Antibody Fv designs against a Methylobacterium YcfA family protein

The target was a YcfA family protein from Methylobacterium, and the sequence used may be a single domain of it.

Target sequence: MAPKQRSRKTRDVLSMLAKDGWFVARKGPGDHVQYKHPTKPGKVTVDGGASEIPTGTLHNIYRQAGWEW

Starting Fv: VH: EVQLQQSGADLVKPGASVKLSCTASGFTITEDIIHWVKQRPEQGLEWIGRIDPEEDYIKYDPKFQGKATITTDTSSNTAYLQLSSLTSEDTAVYYCASFSANASRLKTYWGQGTSVTVSS VL: DIQMTQSPASLSASVGETVTITCRASGNIFYALAWYQQKQGKSPQLLVYSASFLADGVPSRFSGSGSGTQYSLKINSLQPEDFGSYYCQHMYGKVETFGGGTKLEIK

Predicted starting complex, target first:
């Protein structure tokens, strides 16, 4: 199976977080949403109001989630 | 042990206001989001709103805008729900809940509920 | 704001049966859905978070599934302690509404 290019679409990232067991922990002012995981350390923050995520921000999300870049 | 302890039952008259309390023990309320939920007799659950006490950020279901006011007092580790201009439609049990993402808590914590009865 | 439609509103079943409760959202909620159990006179308790993950201490006979706008809770091999009311709740967006509930009664 050929490697897939990383999606920058916010909805794809939200689906990946949910499938990896991350759950919504906090919703602050604006559209930022904080996710936590029951067994993984740290947190992941996503701008839920943007349809796409800039590549640098996406890289940080992968790092925070413990996903291979 | 994590607990949310709610204030006792209230019998109130139409047109009055009531302020319900929800005191956390076992955690500091700024660690979590506090939600308020209404349940009328023999009815389902209705989400009223939430407060992020750390950011002092509140969101309500539009159905409760103007009816409900959510506040916190971090020094007493307590969240409050004030209901104004009470009518018979406000007769219900009101729950507070912590929908925690803390790694050590894999479940929501609910208060025991406060019964509010509005009668003339 | 996203509305949740839960079905059925009531359900009768016998111990040992398998039942399914469904929730439909008016828009995509991206797995941001929880299931709760409420026994008579008690506070609700979390069963499932993020559509399919069991909360701590929940028996494996419970399972959640779904995607997009349609989600289900399945209870295999019903036990006497499983009878009560069940609610879904979405946590996508600003307003986090509950479904209408399902009362599960012993047949």
């Amino acid at each position: 199976m050929a490697p897939k290019q990383r999606s920058r679409k916010t909805r794809d990232v939200l689906s990946m977080l949910a499938k990896d067991g991350w759950f919504v922990a906090r919703k602050g002012p604006g559209d930022h949403v904080q996710y936590k995981h029951p067994t993984k350390p740290g947190k992941v923050t996503v701008d839920g109001g943007a349809s796409e995520i800039p590549t640098g921000t996406l890289h940080n999300i992968y790092r925070q989630a413990g996903w291979e870049w | 042990e994590v607990q949310l302890q709610q204030s006792g039952a209230d019998l109130v008259k139409p047109g009055a206001s009531v302020k319900l309390s929800c005191t956390a023990s076992g955690f500091t309320i700024t660690e979590d989001i506090i939600h308020w939920v209404k349940q009328r007799p023999e009815q389902g659950l209705e989400w009223i709103g939430r407060i992020d006490p750390e950011e002092d950020y509140i969101k309500y279901d539009p159905k409760f805008q103007g009816k409900a006011t959510i506040t916190t007092d971090t020094s007493s580790n307590t969240a409050y729900l004030q209901l104004s201009s009470l009518t018979s439609e406000d007769t219900a049990v009101y729950y507070c809940a912590s929908f925690s993402a803390n790694a050590s808590r894999l479940k929501t914590y609910w208060g025991q509920g406060t019964s509010v009865t509005v009668s003339s | 704001d996203i509305q949740m439609t839960q079905s059925p509103a009531s359900l009768s079943a016998s111990v040992g049966e398998t039942v399914t409760i469904t929730c439909r959202a008016s828009g995509n909620i991206f797995y941001a859905l929880a299931w709760y159990q409420q026994k008579q006179g008690k506070s609700p308790q979390l069963l499932v978070y993020s559509a399919s993950f069991l909360a701590d201490g929940v028996p494996s006979r419970f399972s959640g599934s779904g995607s997009g706008t349609q989600y289900s809770l399945k209870i295999n091999s019903l036990q006497p302690e499983d009878f009560g009311s069940y609610y879904c709740q979405h946590m996508y967006g600003k307003v986090e509404t509950f479904g209408g509930g399902t009362k599960l009664e012993i047949k």

The site ran from a helix (Arg11, Leu14, Ser15, Ala18, Lys19, Asp20) through a turn (Gly21, Trp22) into a strand (Phe23 to Lys27), and took in the loop residues Gly28 to Asp31, Pro38 and Thr39. Antibody residues are marked HC (heavy chain) or LC (light chain), and unmarked residues belong to the target. Numbering is sequential along each chain and follows no antibody scheme.

All structures and binding outcomes here were computed, and none was measured. Each design was built on and compared with the parent, meaning the best design up to that point.

Design 1. Predicted engagement of the target by the HC Tyr57Ser + LC Tyr31Thr + LC Tyr92Trp variant waned sharply. In the starting Fv, HC Tyr57 of CDR-H2 lay against Lys27, Gly28 and Pro29, LC Tyr31 of CDR-L1 covered Ser15, Ala18 and Lys19, and LC Tyr92 of CDR-L3 grazed Leu14 and Lys27. The variant could not be placed reliably, so its contacts were unknown. Trading two broad rings for small polar side chains may have removed too much surface, but no single substitution could be blamed.

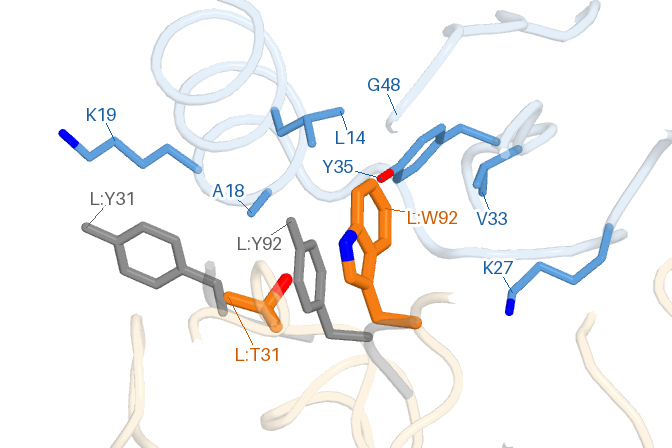
LC Tyr92Trp and LC Tyr31Thr near Leu14, Ala18, Lys19 and Lys27, with old side chains in gray, new ones in orange and target residues in blue. Only one of the repeated predictions is pictured each time, with dashes for its possible hydrogen bonds; some don't hold up in repeat predictions, and the text doesn't count them.

Design 2. Variant HC Tyr57Lys + HC Phe99Trp + LC Tyr92Trp behaved in the model as a binder about equivalent to the parent, which was kept. HC Lys57 held none of the tyrosine's contacts steadily. HC Trp99 in CDR-H3 reached Phe23, which the phenylalanine had not consistently done, while HC Ala101 lost its contact there. LC Trp92 settled against Leu14 and Val33. The new nonpolar packing may have offset the losses, and LC Tyr92Trp was evidently tolerable in this combination.

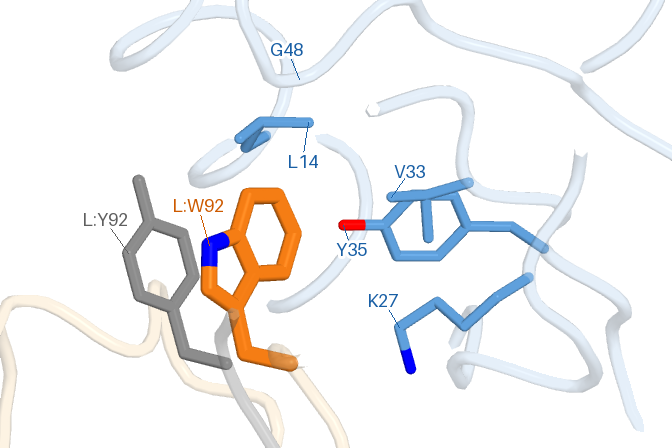
LC Tyr92Trp with Leu14, Lys27, Val33, Tyr35 and Gly48.

Design 3. Judged against the parent, HC Tyr57Trp + LC Phe30His + LC Tyr49Phe conferred greatly diminished predicted binding. Besides the loop contact at HC position 57, it altered LC Phe30, which rested on Arg11 and Leu14, and the framework residue LC Tyr49, which rested on Phe23 and Pro38. No dependable complex emerged. Histidine is a more polar neighbour for Leu14, and phenylalanine lacks the tyrosine hydroxyl, but these effects could not be separated.

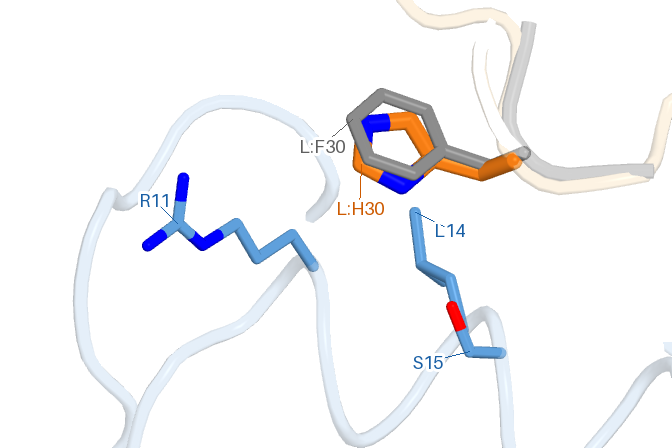
LC Phe30His beside Arg11, Leu14 and Ser15.

Design 4. Modelled engagement by the HC Glu31Asp variant persisted essentially unchanged, and the parent stayed. HC Glu31 in CDR-H1 had made a backbone hydrogen bond to Arg26, whereas the shorter aspartate only brushed that residue. HC Tyr57 also slipped off Lys27. Neither contact appeared essential, perhaps because HC Asp52 and HC Glu54 still paired with Arg26.

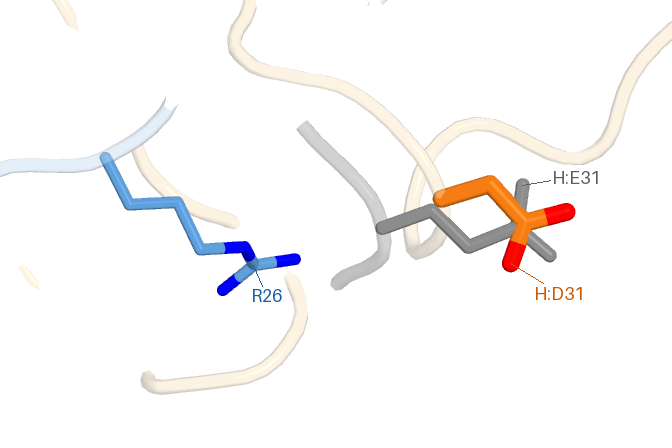
HC Glu31Asp next to Arg26.

Design 5. Variant HC Asp52Gln behaved as an improved binder in the prediction and became the parent. HC Asp52 in CDR-H2 had formed a salt bridge with Arg26. The longer, neutral glutamine instead hydrogen-bonded to the backbone of Lys27, while HC Glu55 took up a salt bridge with Arg26 and HC Thr30 lost its backbone hydrogen bond to it. Since the substitution came alone, the gain was its own. The likely reason was that this acid-rich loop could spare a carboxylate, keeping the arginine paired while adding a hold on the target's main chain.

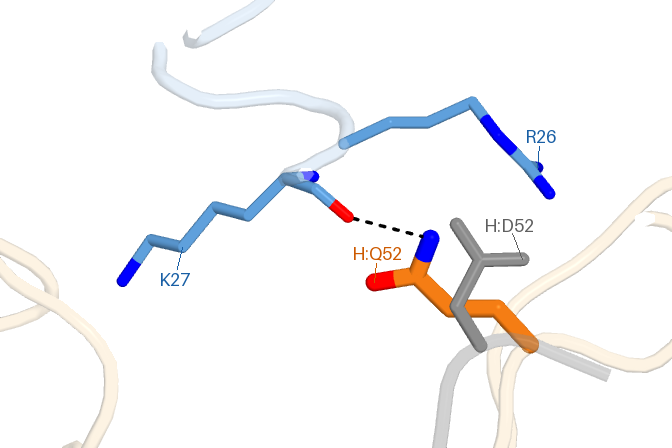
HC Asp52Gln with Arg26 and Lys27.

Design 6. Against the new parent, HC Glu31Asp + LC Tyr31His + LC Glu96Asp conferred diminished predicted binding and was dropped. HC Asp31 again gave up the backbone hydrogen bond to Arg26. LC His31 kept the tyrosine's contacts with Ser15 and Ala18, and LC Asp96 in CDR-L3 kept the salt bridge to Lys27, but LC Met91 came away from Val24. The smaller, more polar histidine may have covered the helix less well, although the contacts did not establish a cause.

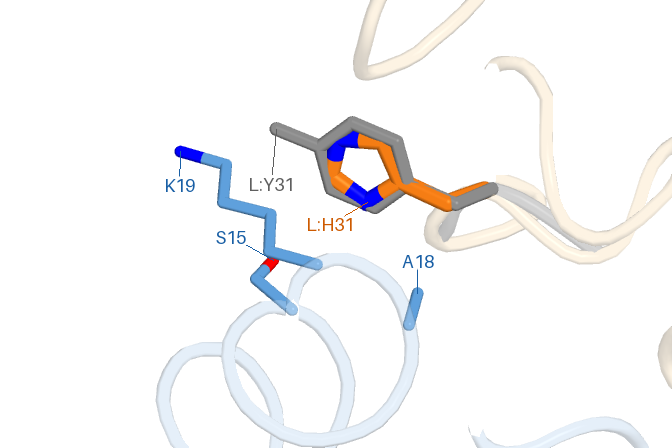
LC Tyr31His against Ser15, Ala18 and Lys19.

Design 7. Computed engagement by the LC Met91Leu variant remained about the same, so the parent was retained. The methionine in CDR-L3 had touched Val24 and made a backbone hydrogen bond to Lys27. The shorter, branched leucine kept only the hydrogen bond. The Val24 contact therefore seemed dispensable, and its loss was an unlikely explanation for design 6.

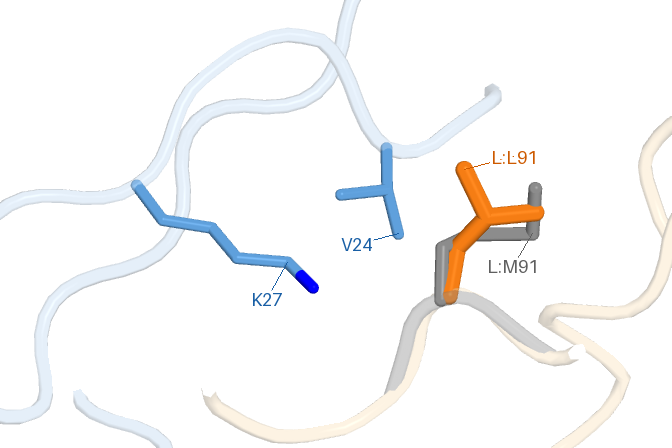
LC Met91Leu with Val24 and Lys27.

Design 8. Variant HC Asn102Thr + LC Tyr31His was predicted to behave as a compromised binder and was set aside. HC Asn102 in CDR-H3 had no consistent partner, and threonine only skimmed Pro38. LC His31 lay on Ala18 and Lys19, where the parent's tyrosine lay on Ser15 and Ala18, and LC Met91 again left Val24. A second decline involving this histidine suggested that tyrosine suited the helix better, though the substitution had not been tested alone.

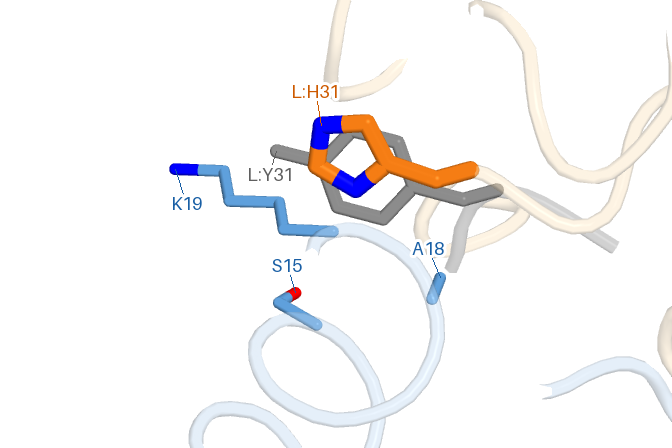
LC Tyr31His alongside Ser15, Ala18 and Lys19.

Design 9. Relative to the parent, LC Phe30Ile + LC Tyr92His conferred weaker modelled binding and was not kept. LC Ile30 added Ser15 to the contacts with Arg11 and Leu14. LC His92 met Val24 and made a backbone hydrogen bond to Lys27, where the tyrosine had been marginal. The Fv also shifted on the target, bringing HC Ala101 onto Ala25 and HC Ser104 onto Pro38. HC Leu106 left Pro38, and CDR-L2 lost both the LC Ser50 hydrogen bond to the Trp22 backbone and the LC Phe53 contact with Lys19. The local gains apparently did not repay those losses.

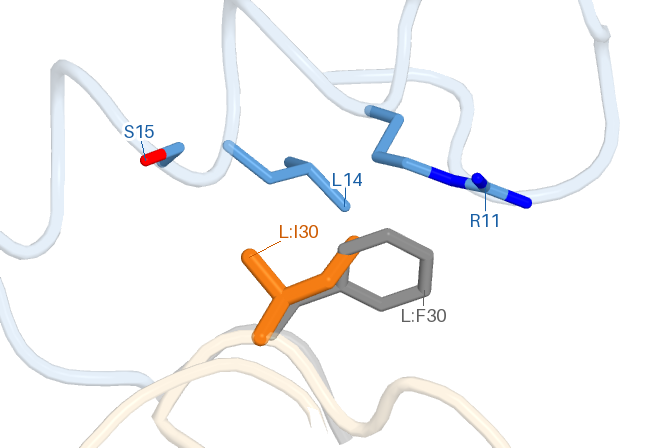
LC Phe30Ile at Arg11, Leu14 and Ser15.

Design 10. Predicted engagement by the HC Ala103Ser variant waned, leaving the parent in place. The alanine in CDR-H3 had been in faint contact with Pro38, and the serine was just as faintly in contact with Phe23 and Lys36. HC Ala101 gained a backbone hydrogen bond to Lys36, but HC Leu106, LC Ser50 and LC Phe53 lost the same contacts as in design 9. One added hydroxyl at the edge of the interface thus seemed enough to loosen the hold of CDR-L2.

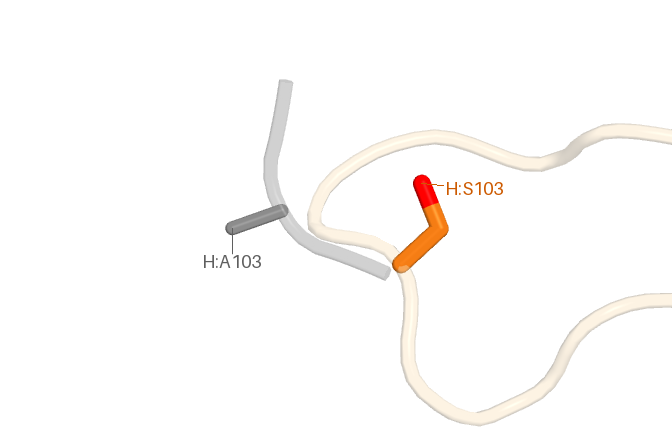
HC Ala103Ser, with the old binder laid onto the new pose and no target residue close enough to be drawn.

Design 11. Variant HC Tyr57Trp + LC Phe30Val + LC Glu96Asp behaved computationally as an improved binder, and all three substitutions were carried forward. The larger HC Trp57 extended the contact with Gly28 and Pro29 to Lys27. LC Val30 touched Ser15 as well as Arg11 and Leu14, and LC Asp96 preserved the Lys27 salt bridge. HC Glu55 gained packing on Arg26 and LC Tyr31 on Lys19, while HC Leu106 left Pro38. A compact nonpolar residue may have let CDR-L1 sit closer to the helix, but credit could not be divided. Both HC Tyr57Trp and LC Glu96Asp had appeared in poorer designs, so context mattered.

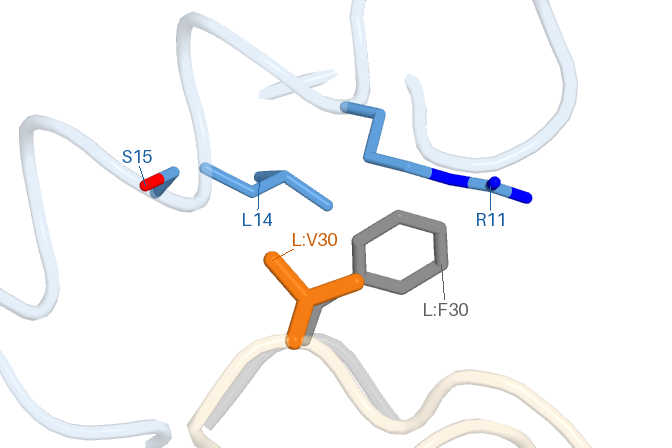
LC Phe30Val against Arg11, Leu14 and Ser15.

Design 12. Judged against this parent, HC Ala101Leu + LC Phe53Thr conferred far weaker predicted binding. HC Ala101 had made a backbone hydrogen bond to Lys36, and LC Phe53 had lain across Lys19 and Gly21. The variant's placement was too uncertain to assign contacts. Leucine may have crowded a close approach of CDR-H3, or threonine may have been too small to cover the end of the helix.

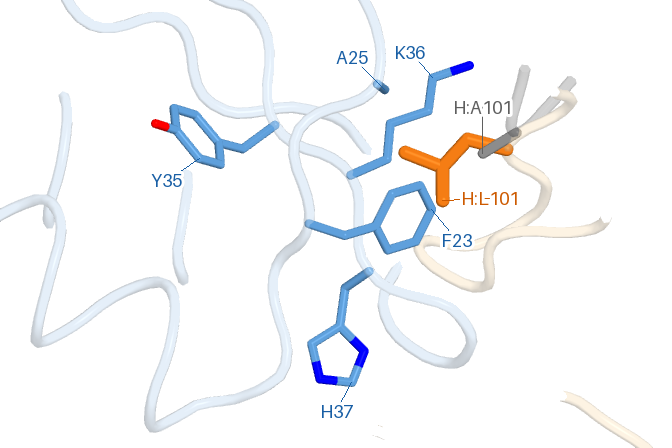
HC Ala101Leu, with the variant laid onto the earlier design's pose, near Phe23, Ala25, Tyr35, Lys36 and His37.

Design 13. Modelled engagement by the HC Ile33Leu + LC Val30Arg + LC Tyr49Phe variant fell steeply. In the parent, HC Ile33 supported Arg26, LC Val30 lay on Arg11, Leu14 and Ser15, and LC Tyr49 met Phe23 and Pro38. No trustworthy binding arrangement was found. An arginine facing Arg11 could have brought both repulsion and excess bulk. LC Tyr49Phe had also been part of design 3, which made it another suspect.

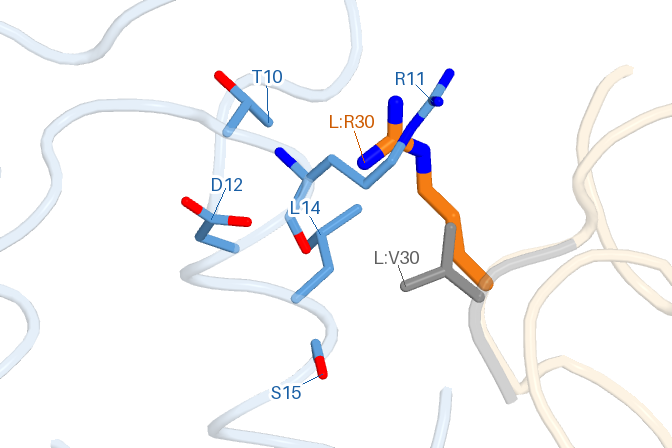
LC Val30Arg, with the variant laid onto the earlier design's pose, near Arg11, Leu14 and Ser15.

Design 14. Variant HC Asp32Asn + LC Phe53Leu was predicted to be a severely compromised binder. HC Asp32 had only grazed Arg26, while LC Phe53 had covered Lys19 and Gly21, and the variant yielded no reliable pose. Together with design 12, this hinted that LC position 53 needed a flat ring, since even nonpolar leucine did not suffice here. Removing a negative charge near Arg26 remained an alternative explanation.

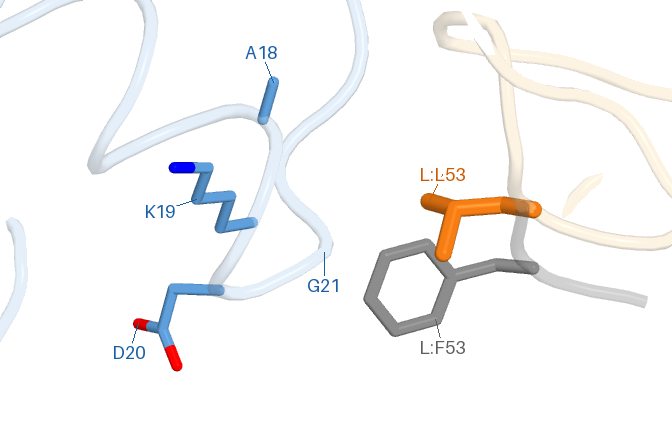
LC Phe53Leu beside Ala18, Lys19, Asp20 and Gly21.

Design 15. Compared with the parent, HC Trp57Tyr + LC Phe53Trp conferred improved predicted binding, and this design became the parent. The restored HC Tyr57 kept Gly28 and Pro29 but released Lys27, against which HC Arg50 now packed. LC Trp53 spread over Lys19, Asp20 and Gly21 and hydrogen-bonded to the Ala18 backbone, and LC Ser50 gained contact with Ala18. An indole offers a wider face than phenylalanine, plus an NH suited to the free carbonyls at the end of a helix. That made it the more plausible source of the gain, although it was not isolated.

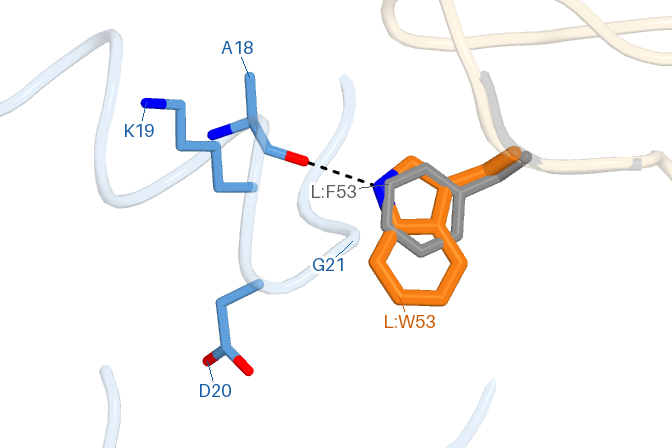
LC Phe53Trp with Ala18, Lys19, Asp20 and Gly21.

Design 16. Computed engagement by the LC Val30Thr + LC Lys94Arg + LC Asp96Asn variant dropped sharply, and the parent stood. LC Val30 had packed on the helix, LC Lys94 had hydrogen-bonded to the backbone of Gly28, Pro29 and Gly30, and LC Asp96 had paired with Lys27. The model could not settle the variant on the target. Asparagine cannot form that salt bridge, and its neutrality may have left Lys27 uncompensated beside the positive HC Arg50. A more polar helix contact or a bulkier group at the loop could also have contributed.

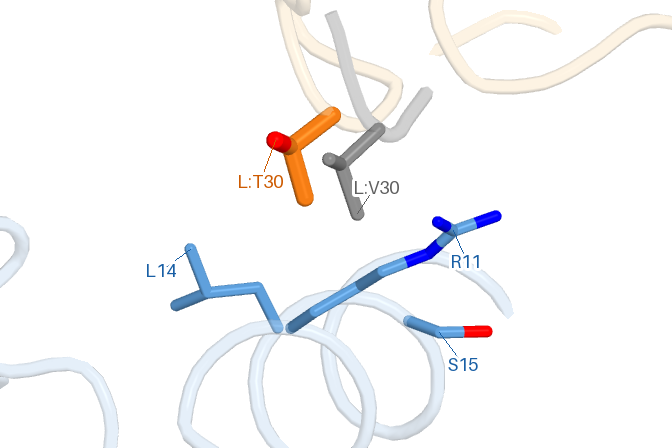
LC Val30Thr next to Arg11, Leu14 and Ser15.

Design 17. Variant LC Tyr31Gln + LC Asp96Trp behaved in the model as a greatly compromised binder and was discarded. It removed the ring covering Ser15, Ala18 and Lys19 and replaced the acidic partner of Lys27 with a large neutral side chain. No credible complex was obtained. Either change could have been responsible, and both echoed earlier losses involving these positions.

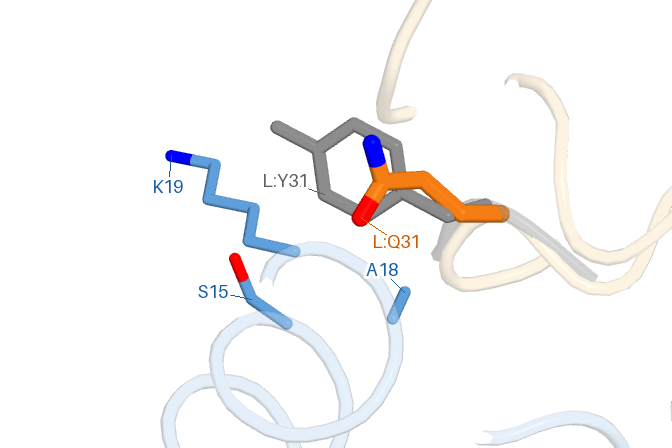
LC Tyr31Gln, with the variant laid onto the earlier design's pose, near Ser15, Ala18 and Lys19.

The best design overall was design 15, which differed from the start by HC Asp52Gln + LC Phe30Val + LC Phe53Trp + LC Glu96Asp. Its interface was modelled with confidence, and its predicted binding was far better than that of the starting Fv.

Final Fv: VH: EVQLQQSGADLVKPGASVKLSCTASGFTITEDIIHWVKQRPEQGLEWIGRIQPEEDYIKYDPKFQGKATITTDTSSNTAYLQLSSLTSEDTAVYYCASFSANASRLKTYWGQGTSVTVSS VL: DIQMTQSPASLSASVGETVTITCRASGNIVYALAWYQQKQGKSPQLLVYSASWLADGVPSRFSGSGSGTQYSLKINSLQPEDFGSYYCQHMYGKVDTFGGGTKLEIK

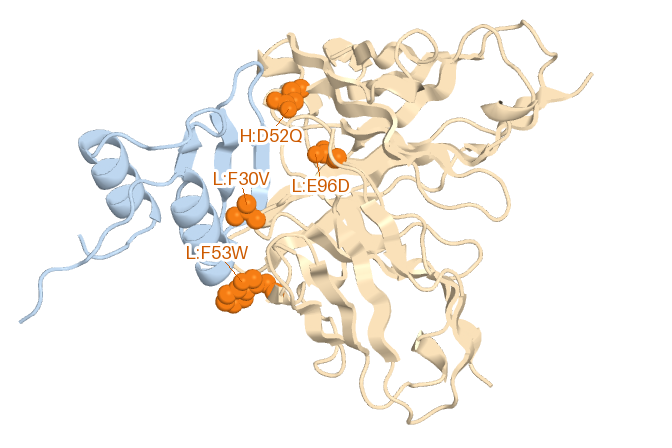
The whole final complex, with the target in pale blue, the binder in pale orange and side chains that differ from the start as orange spheres.

At the basic end of the strand, the predictions favored acidic partners combined with main-chain hydrogen bonds. Arg26 was held by HC Glu54 and HC Glu55, with support from HC Glu31 and HC Ile33. Lys27 paired with an acid at LC position 96 and made hydrogen bonds with HC Gln52, LC Met91 and LC Gly93. The neutral amide at HC position 52 was the only gain traced to a single substitution. The following loop accepted LC Lys94 along its backbone and a ring at HC position 57, though that ring was not indispensable.

Along the helix, the predictions favored a compact nonpolar side chain at LC position 30, tyrosine at LC position 31, and tryptophan at LC position 53, with LC Ser50 bonded to the Trp22 backbone. They also favored keeping LC Tyr49 on Phe23 and Pro38, and alanine at HC positions 101 and 103.

The changes to avoid were those that accompanied weaker predicted binding: neutralizing LC position 96, putting a polar or positive residue at LC position 30, replacing LC Tyr31 or LC Tyr49, removing the ring at LC position 53, or pulling CDR-L2 off the target. Most of these cautions came from combined substitutions, so they were less certain than the single-substitution results.